# Antibody substitutions against a HotDog ACOT-type protein

The target is a HotDog ACOT-type domain-containing protein from unclassified Candidatus Eisenbacteria.

Target sequence: MSADTPQQGHRVADSVTQMSQLVLPHEANVHGSVLGGTVMHWIDLAAAVTANRHCRRPVVTAAIDEMSFEAPIQVGQLALLCGRITLVDRSSMEIRVDVESEDLLSGERRHTSTAFVTFVALDTETGRPTPVPPLILETEEERAENARAQERRRLRLERRQAAKQRASTEARRRAPA

Starting antibody Fv: VH: EVQLQQSGAELVKAGASVKLSCPASGLRLTAYIAHWVKQRPEQGLEWIGRIIQGFNHTKFDPKFQGKATITADTSSNTAYLQLSSLTSEDTAVYYCARQITLNDLYWGQGTTLTVSS VL: DIQMTQSSSSFSVSLGDRVTITCKATEDLEKYLAWYQQKPGSAPRLLISGASTLQTGVPSRFSGSGSGKDYTLSITSLQTEDVATYYCQQLYSAPWTFGGGTKLEIK

Modelled complex:
Amino acid sequence: MSADTPQQGHRVADSVTQMSQLVLPHEANVHGSVLGGTVMHWIDLAAAVTANRHCRRPVVTAAIDEMSFEAPIQVGQLALLCGRITLVDRSSMEIRVDVESEDLLSGERRHTSTAFVTFVALDTETGRPTPVPPLILETEEERAENARAQERRRLRLERRQAAKQRASTEARRRAPA
Amino acid sequence: EVQLQQSGAELVKAGASVKLSCPASGLRLTAYIAHWVKQRPEQGLEWIGRIIQGFNHTKFDPKFQGKATITADTSSNTAYLQLSSLTSEDTAVYYCARQITLNDLYWGQGTTLTVSS
Amino acid sequence: DIQMTQSSSSFSVSLGDRVTITCKATEDLEKYLAWYQQKPGSAPRLLISGASTLQTGVPSRFSGSGSGKDYTLSITSLQTEDVATYYCQQLYSAPWTFGGGTKLEIK
């Protein structure tokens, strides 16, 4: 049995990751709203932990799908991040990260963003992609999310293939006559 | 877009140690592979080693075992190369390179190290 | 360790030439190979990853091919800005060694 071959699948629930971040003044713009780049870093961190918990291998970020920032997070609020795996491929994992803000005095929470991050698991010795455990889907909600994730992956692959085709065609057509 | 701005040129005496830095700007990722590469004047490229940042896993070319130490600091998005017991053979340009995906590698501008007697 | 051999240390070339640079590994790389361009005073620039994948912003006159132990970088119509030193690097297993480089020089 290869050391790189996982023996069994893991449930979505097994790797769910929750993080809390208090928003500090240096992390915000002059209006007191947290910088988008800071939120993206927190999203990447939550997603990386989630991916690692699923595969127990080092991971690298392969893609971050941008999304609308629906509400700002203010200095003095908590940013609450929840990461969960939506799709596993041979060596890759897509993680959904939901971000909420929480007012510390009232406890009021507001959804602020959702992001999708794709990671590739690596073999420590070679640095090459390594297989990850299959994903076990337990609920209808998880199955529905997985179906949407498969569509997101399909569209990403089609766009990459189309870009390669255009680059190759342009090279032929633009070669000196 | 990721940009790597390596620390400035160093003039260091033989026998000393030096620590070179490679802070990144742009998208700040938690887990990545950072490589260090040596190029002596008018010579080819030599891979020194790499770190899988976030997991602190390092690998080195055997030629640099005991000479080089590679570390990373996630909070500052910075990779480091420390070279010990410097000799004239260590005079070179040192490049950092950050592997974002399996197929994407971004290079810093290089740091020139000069080791004086 | 995997050793990488580039067939020539230099080529004399003319503008408009088709140039082919080869790289041979001591082991099967499964296409875990990259090509770099380096101009004097500058950092290397990644041209091709995964043996054949052209990087964004790299002119389409560059192409890569090969499998197993043998890999090729081609330039179909050499331009003045292509005069540089070209390196291959295997990314199959550590240490991730480079080839010795191939310098293109104008005749």

All structures and binding outcomes here are computed predictions, untested by experiment.

## 1. L:Tyr32Trp/L:Leu91Tyr

L:Tyr32 rests against target Arg128, while L:Leu91 grazes Thr126 and Arg128 (H: and L: mark the heavy and light chains, each numbered sequentially; target residues have no prefix). How would you rate L:Tyr32Trp/L:Leu91Tyr as a change to binding?

Beneficial, the prediction says, and this mutant becomes the running best. L:Trp32 only brushes Arg128, and L:Tyr91 makes no lasting contact. Elsewhere, Arg128 gains a salt bridge with L:Glu30 and packing with L:Ser93, and H:Leu102 reaches Leu122, though H:Leu29 leaves Thr61. The benefit may be indirect, with larger rings repositioning their neighbours.

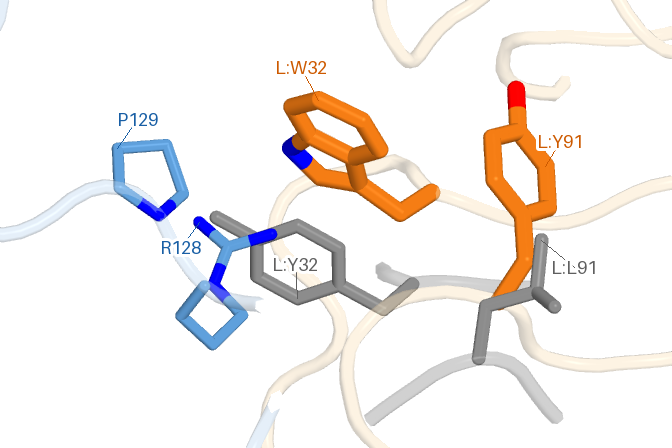
L:Tyr32Trp/L:Leu91Tyr beside Arg128 and Pro129, with old side chains gray, new ones orange and target residues blue. Each close-up shows one of several predicted models, with close polar atoms joined by dashes; the text counts only contacts that most of the models share.

## 2. H:Leu29Thr/H:Phe55Leu

H:Leu29 in CDR-H1 lies against Asp44, and H:Phe55 in CDR-H2 covers Asn52, Pro58 and Val59. Could H:Leu29Thr/H:Phe55Leu weaken the interaction?

Yes, it is predicted to weaken it greatly. No reliable binding arrangement emerges, so there are no new contacts to inspect. Both substitutions shrink a hydrophobic side chain, which may loosen the fit.

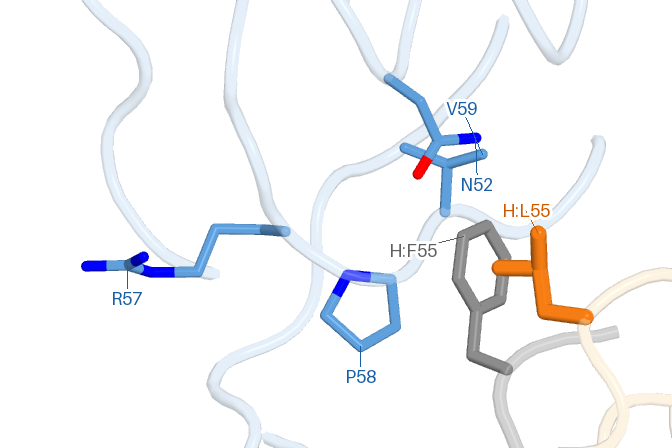
H:Phe55Leu beside Asn52, Arg57, Pro58 and Val59.

## 3. H:Ala31Val/H:Arg50Asn

H:Ala31 skims the target strand from Val59 to Thr61, and H:Arg50 hydrogen-bonds to the Thr124 backbone. Does H:Ala31Val/H:Arg50Asn weaken binding?

Yes, predicted binding falls sharply, and the antibody cannot be placed with confidence. Asparagine is probably too short to replace arginine's bond, and valine, which branches close to the backbone, may fit poorly against the strand.

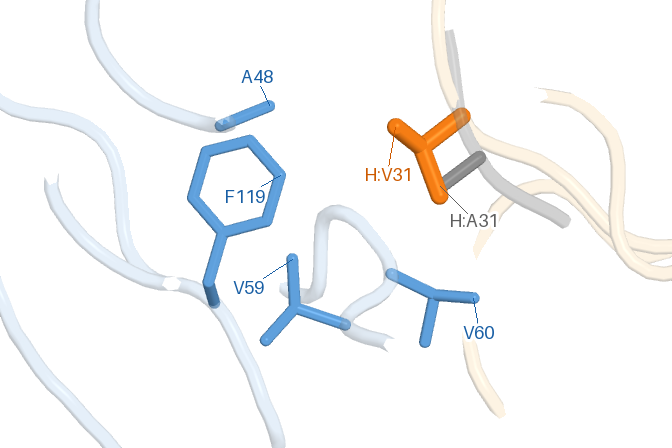
H:Ala31Val among Ala48, Val59, Val60 and Phe119.

## 4. H:Arg28His/H:Phe55Leu

H:Arg28 leans on and hydrogen-bonds to His41 in a target helix, while H:Phe55 covers the Pro58 patch. Is H:Arg28His/H:Phe55Leu positive, negative or null for affinity?

Strongly negative in the prediction, with no trustworthy pose. Leucine at H:55 again accompanies a large loss, which suggests the aromatic ring matters, although neither mutant tests it alone.

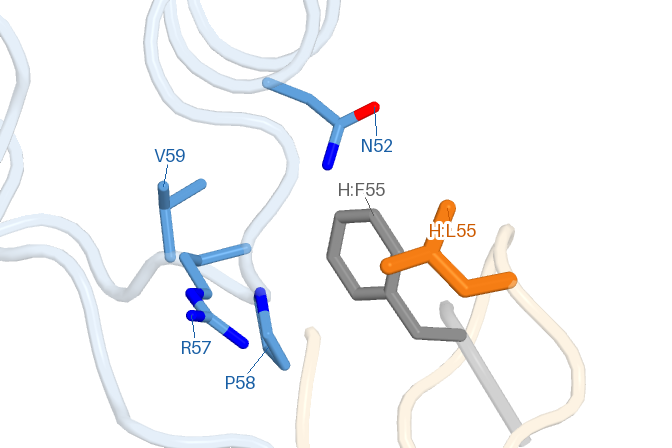
H:Phe55Leu with Asn52, Arg57, Pro58 and Val59.

## 5. H:Ala31Val/H:Phe55Val

Suppose H:Ala31Val/H:Phe55Val were present, replacing the alanine that skims the strand and the ring over Pro58. Would the antibody become a poorer binder?

Yes, it is expected to be far poorer, and its position becomes uncertain. Valine may be awkwardly branched for H:31 and too small for H:55; either could account for the loss.

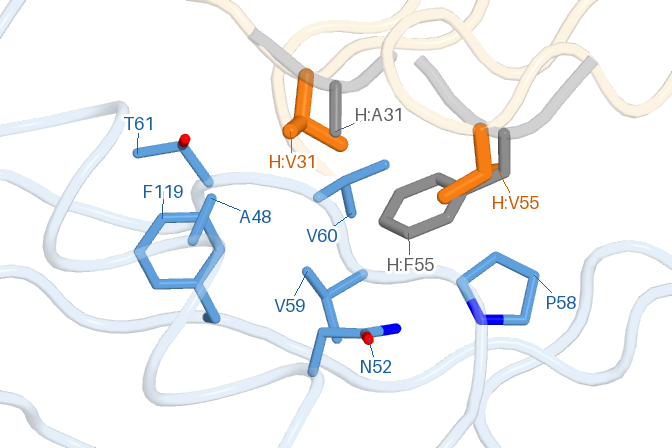
H:Ala31Val/H:Phe55Val near Ala48, Asn52, Pro58 to Thr61, and Phe119.

## 6. H:Thr30Val/H:Phe55Tyr

H:Thr30 hydrogen-bonds to Asp44 through both backbone and side chain, and touches Leu45 and Ala48. H:Phe55 meets Asn52, Pro58 and Val59. Is H:Thr30Val/H:Phe55Tyr deleterious to binding?

No, it is predicted to be about neutral, and the running best stays. H:Val30 keeps the backbone bond and sits against Asp44 and Leu45. H:Tyr55 stays on Pro58 and hydrogen-bonds to the Val59 backbone. Preserving shape probably makes both tolerable, though a gain could be masking a loss.

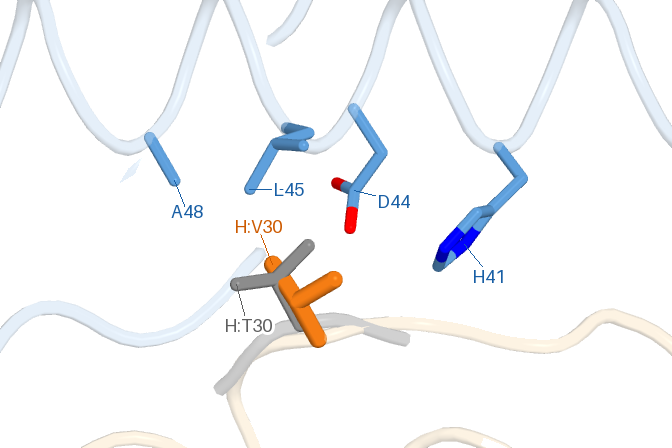
H:Thr30Val beside His41, Asp44, Leu45 and Ala48.

## 7. H:Phe55Arg/H:Leu102Met

H:Leu102 in CDR-H3 nestles against Val60, Val120 and Leu122, and H:Phe55 lies over Pro58. How would you rate H:Phe55Arg/H:Leu102Met?

Very harmful to modelled binding, with no dependable placement. Arginine brings charge to a largely nonpolar patch near Arg57, and flexible methionine may fill the hydrophobic site less snugly than leucine.

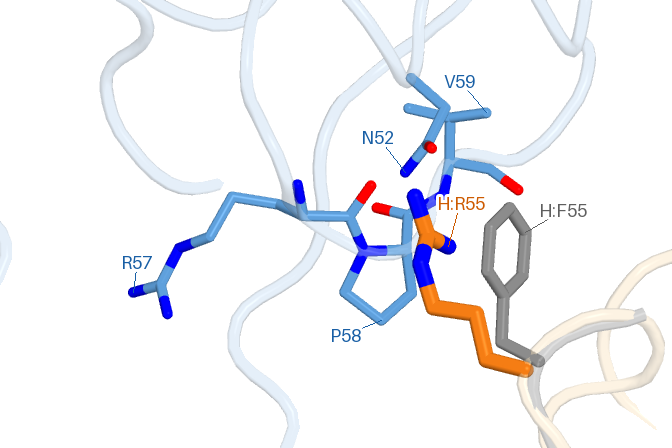
H:Phe55Arg, overlaid on the running best's pose, with Asn52, Arg57, Pro58 and Val59.

## 8. H:Leu102Met/L:Tyr92Asp

L:Tyr92 in CDR-L3 lies along Arg128 and hydrogen-bonds to it through its own backbone, while H:Leu102 occupies the patch around Val60. Could H:Leu102Met/L:Tyr92Asp weaken the interaction?

Yes, severely, according to the prediction, which leaves the pose unresolved. An acid beside arginine looks attractive, but aspartate gives up the ring that probably supports Arg128. The recurring methionine could also be responsible.

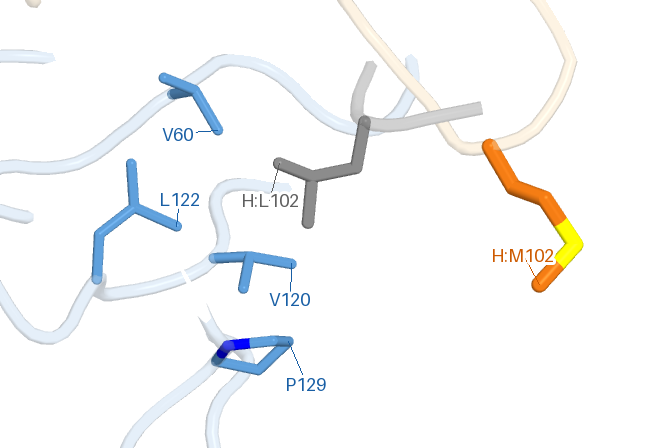
H:Leu102Met, overlaid on the running best's pose, with Val60, Val120, Leu122 and Pro129.

## 9. L:Tyr92His/L:Ser93Asp

L:Tyr92 holds Arg128, and L:Ser93 touches Thr126 and Arg128. Does L:Tyr92His/L:Ser93Asp weaken binding?

Yes, computed binding is much worse, and no convincing complex forms. Again a mutant that trades away tyrosine and adds an acid fares badly, hinting that fit matters more than opposite charge at this loop.

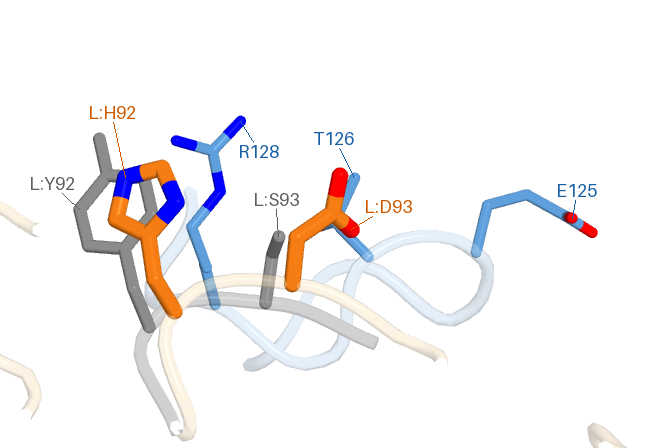
L:Tyr92His/L:Ser93Asp beside Glu125, Thr126 and Arg128.

## 10. H:Thr30Arg/H:Arg50His

H:Thr30 bonds to Asp44 on the helix, and H:Arg50 to the Thr124 backbone. Would you call H:Thr30Arg/H:Arg50His positive, negative or null for affinity?

Negative, by a wide predicted margin, and the contacts cannot be read reliably. Arginine could pair with Asp44 in principle, but may be too bulky where threonine and valine fit. Histidine at H:50 probably falls short of Thr124.

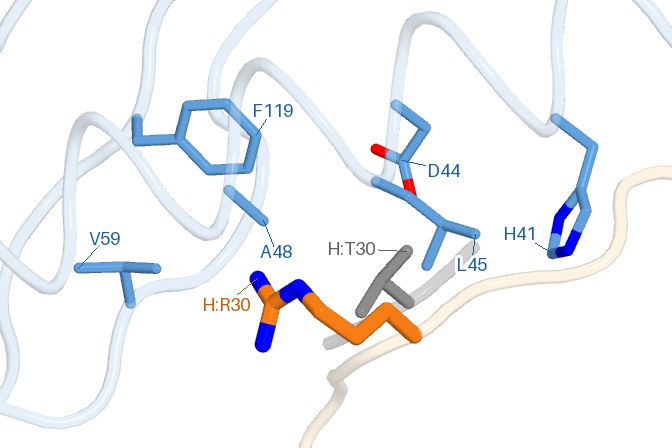
H:Thr30Arg among His41, Asp44, Leu45, Ala48, Val59 and Phe119.

## 11. H:Thr30Lys/H:Arg50Thr

Suppose H:Thr30Lys/H:Arg50Thr replaced those same partners of Asp44 and Thr124. Would the antibody become a poorer binder?

Yes, a much poorer one in the prediction, again without a credible pose. The likely reasons repeat: a long, charged residue crowds the helix, and a short one loses arginine's reach. Their separate effects remain unknown.

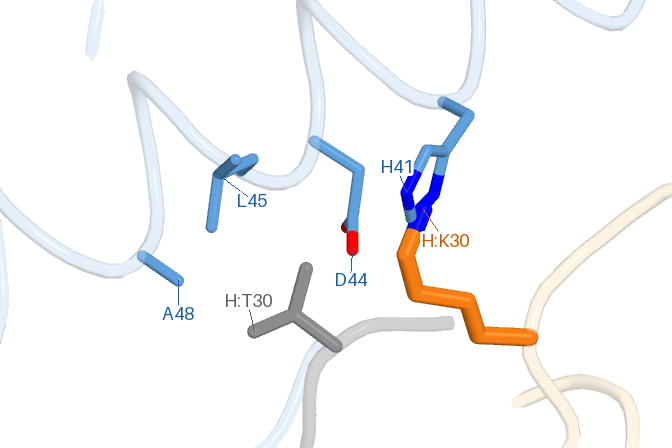
H:Thr30Lys, overlaid on the running best's pose, with His41, Asp44, Leu45 and Ala48.

## 12. L:Tyr92Trp/L:Ser93Lys

L:Tyr92 and L:Ser93 both contact Arg128, and the serine also meets Thr126. Is L:Tyr92Trp/L:Ser93Lys deleterious to binding?

Yes, it is predicted to be highly deleterious. L:Trp92 keeps tyrosine's contacts, but L:Lys93 only grazes Arg128, and the antibody shifts. H:Phe55 gains Arg57 and L:Trp32 gains Pro129, while H:Arg28 loses its hold on His41. The combined bulk may displace the antibody, though these contacts do not fully explain so large a drop.

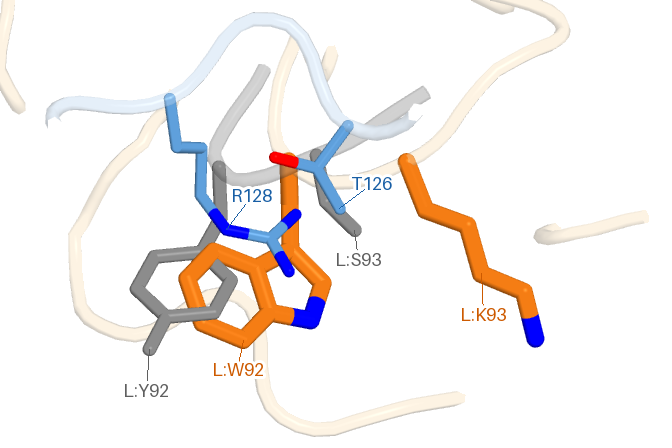
L:Tyr92Trp/L:Ser93Lys beside Thr126 and Arg128.

## 13. H:Ala31Met/L:Ala94Trp

H:Ala31 scarcely reaches the strand from Val59 to Thr61, and L:Ala94 shares a backbone-to-backbone hydrogen bond with Thr126. How would you rate H:Ala31Met/L:Ala94Trp?

Beneficial to predicted binding, so both substitutions join the running best. H:Met31 reaches Ala48 and Phe119, and its backbone bonds to that of Thr61. L:Trp94 keeps its backbone bond and spreads over Thr124, Thr126 and Gly127. The added packing apparently outweighs losing the H:Arg28 bond to His41, the H:Thr30 contact with Ala48 and the L:Glu30 salt bridge.

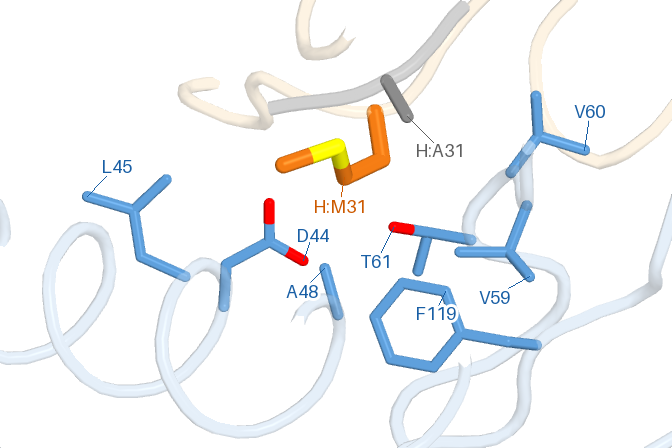
H:Ala31Met among Asp44, Leu45, Ala48, Val59 to Thr61, and Phe119.

## 14. H:Met31Ala/L:Ser93Lys

H:Met31 now contacts Ala48, Phe119 and the Thr61 backbone, while L:Ser93 still touches Thr126 and Arg128. Could H:Met31Ala/L:Ser93Lys weaken the interaction?

Unlikely; modelled binding stays similar, and the running best is unchanged. The antibody moves, but H:Ala31 keeps the Thr61 bond and L:Lys93 keeps serine's partners. Methionine thus seems dispensable and lysine tolerable here. This hints that L:Trp94 supplies much of the previous gain, without isolating it.

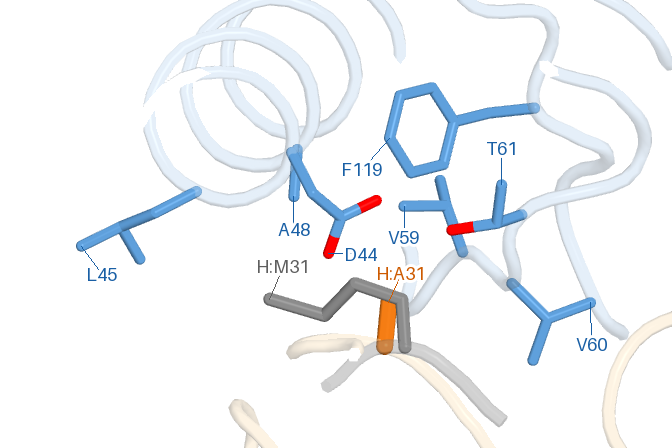
H:Met31Ala among Asp44, Leu45, Ala48, Val59 to Thr61, and Phe119.

## 15. H:Arg28Phe/L:Ser93Thr

H:Arg28 now only brushes His41, and L:Ser93 sits against Thr126 and Arg128. Does H:Arg28Phe/L:Ser93Thr weaken binding?

No, it is predicted to strengthen it, and both substitutions are kept. H:Phe28 settles on Gly37, and L:Thr93 hydrogen-bonds to the Thr126 backbone. Glycine leaves an exposed helix surface that may suit a flat ring, while threonine's branching may steady its hydroxyl. Either could supply the gain.

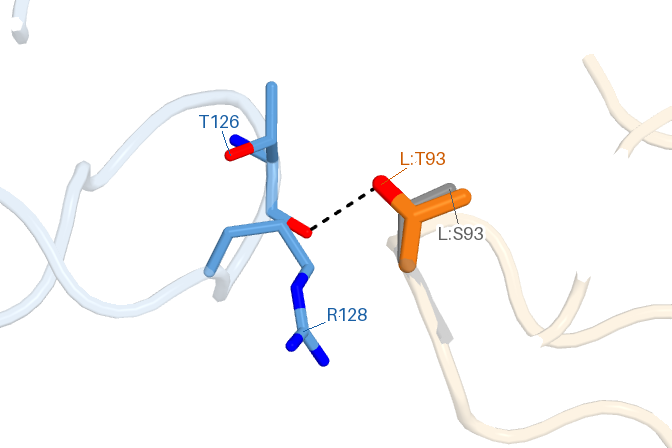
L:Ser93Thr beside Thr126 and Arg128.

## What the predictions favor

Mutant 15 is the best overall, with far better predicted binding than the start. It carries H:Arg28Phe/H:Ala31Met and L:Tyr32Trp/L:Leu91Tyr/L:Ser93Thr/L:Ala94Trp.

Final sequence: VH: EVQLQQSGAELVKAGASVKLSCPASGLFLTMYIAHWVKQRPEQGLEWIGRIIQGFNHTKFDPKFQGKATITADTSSNTAYLQLSSLTSEDTAVYYCARQITLNDLYWGQGTTLTVSS VL: DIQMTQSSSSFSVSLGDRVTITCKATEDLEKWLAWYQQKPGSAPRLLISGASTLQTGVPSRFSGSGSGKDYTLSITSLQTEDVATYYCQQYYTWPWTFGGGTKLEIK

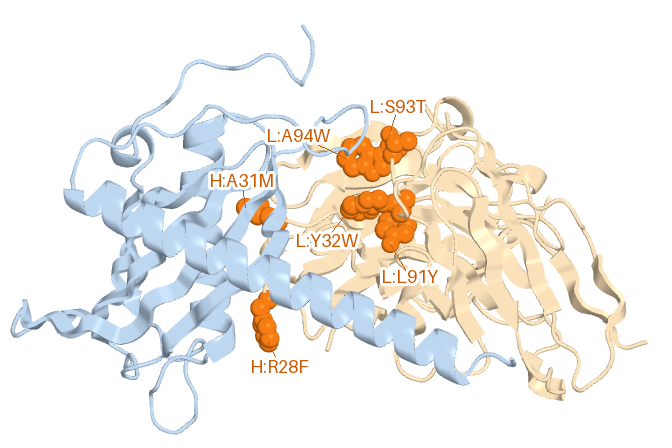
The final complex, with the target pale blue, the binder pale orange and side chains that differ from the start as orange spheres.

Along the target's helix and adjoining strand, the predictions favor close packing by CDR-H1: a ring at H:28 over Gly37, leucine at H:29, compact threonine or valine at H:30 beside Asp44, and methionine or alanine at H:31 bonding to the Thr61 backbone. The nonpolar surface of Pro58, Val60 and Leu122 suits an aromatic at H:55 together with H:Ile33, H:Ile52 and H:Leu102.

On the loop from Thr124 to Arg128, they favor aromatic cover and hydrogen bonds involving backbone atoms, supplied by H:Arg50, L:Tyr92, L:Thr93 and L:Trp94, with H:Lys59 pairing with Glu125.

They disfavor mutants with nonaromatic residues at H:55, long cations at H:30, valine at H:31, shorter residues at H:50, methionine at H:102 or replacements for L:Tyr92, even alongside added negative charge near Arg128. Because the substitutions come in pairs, each of these preferences remains an inference.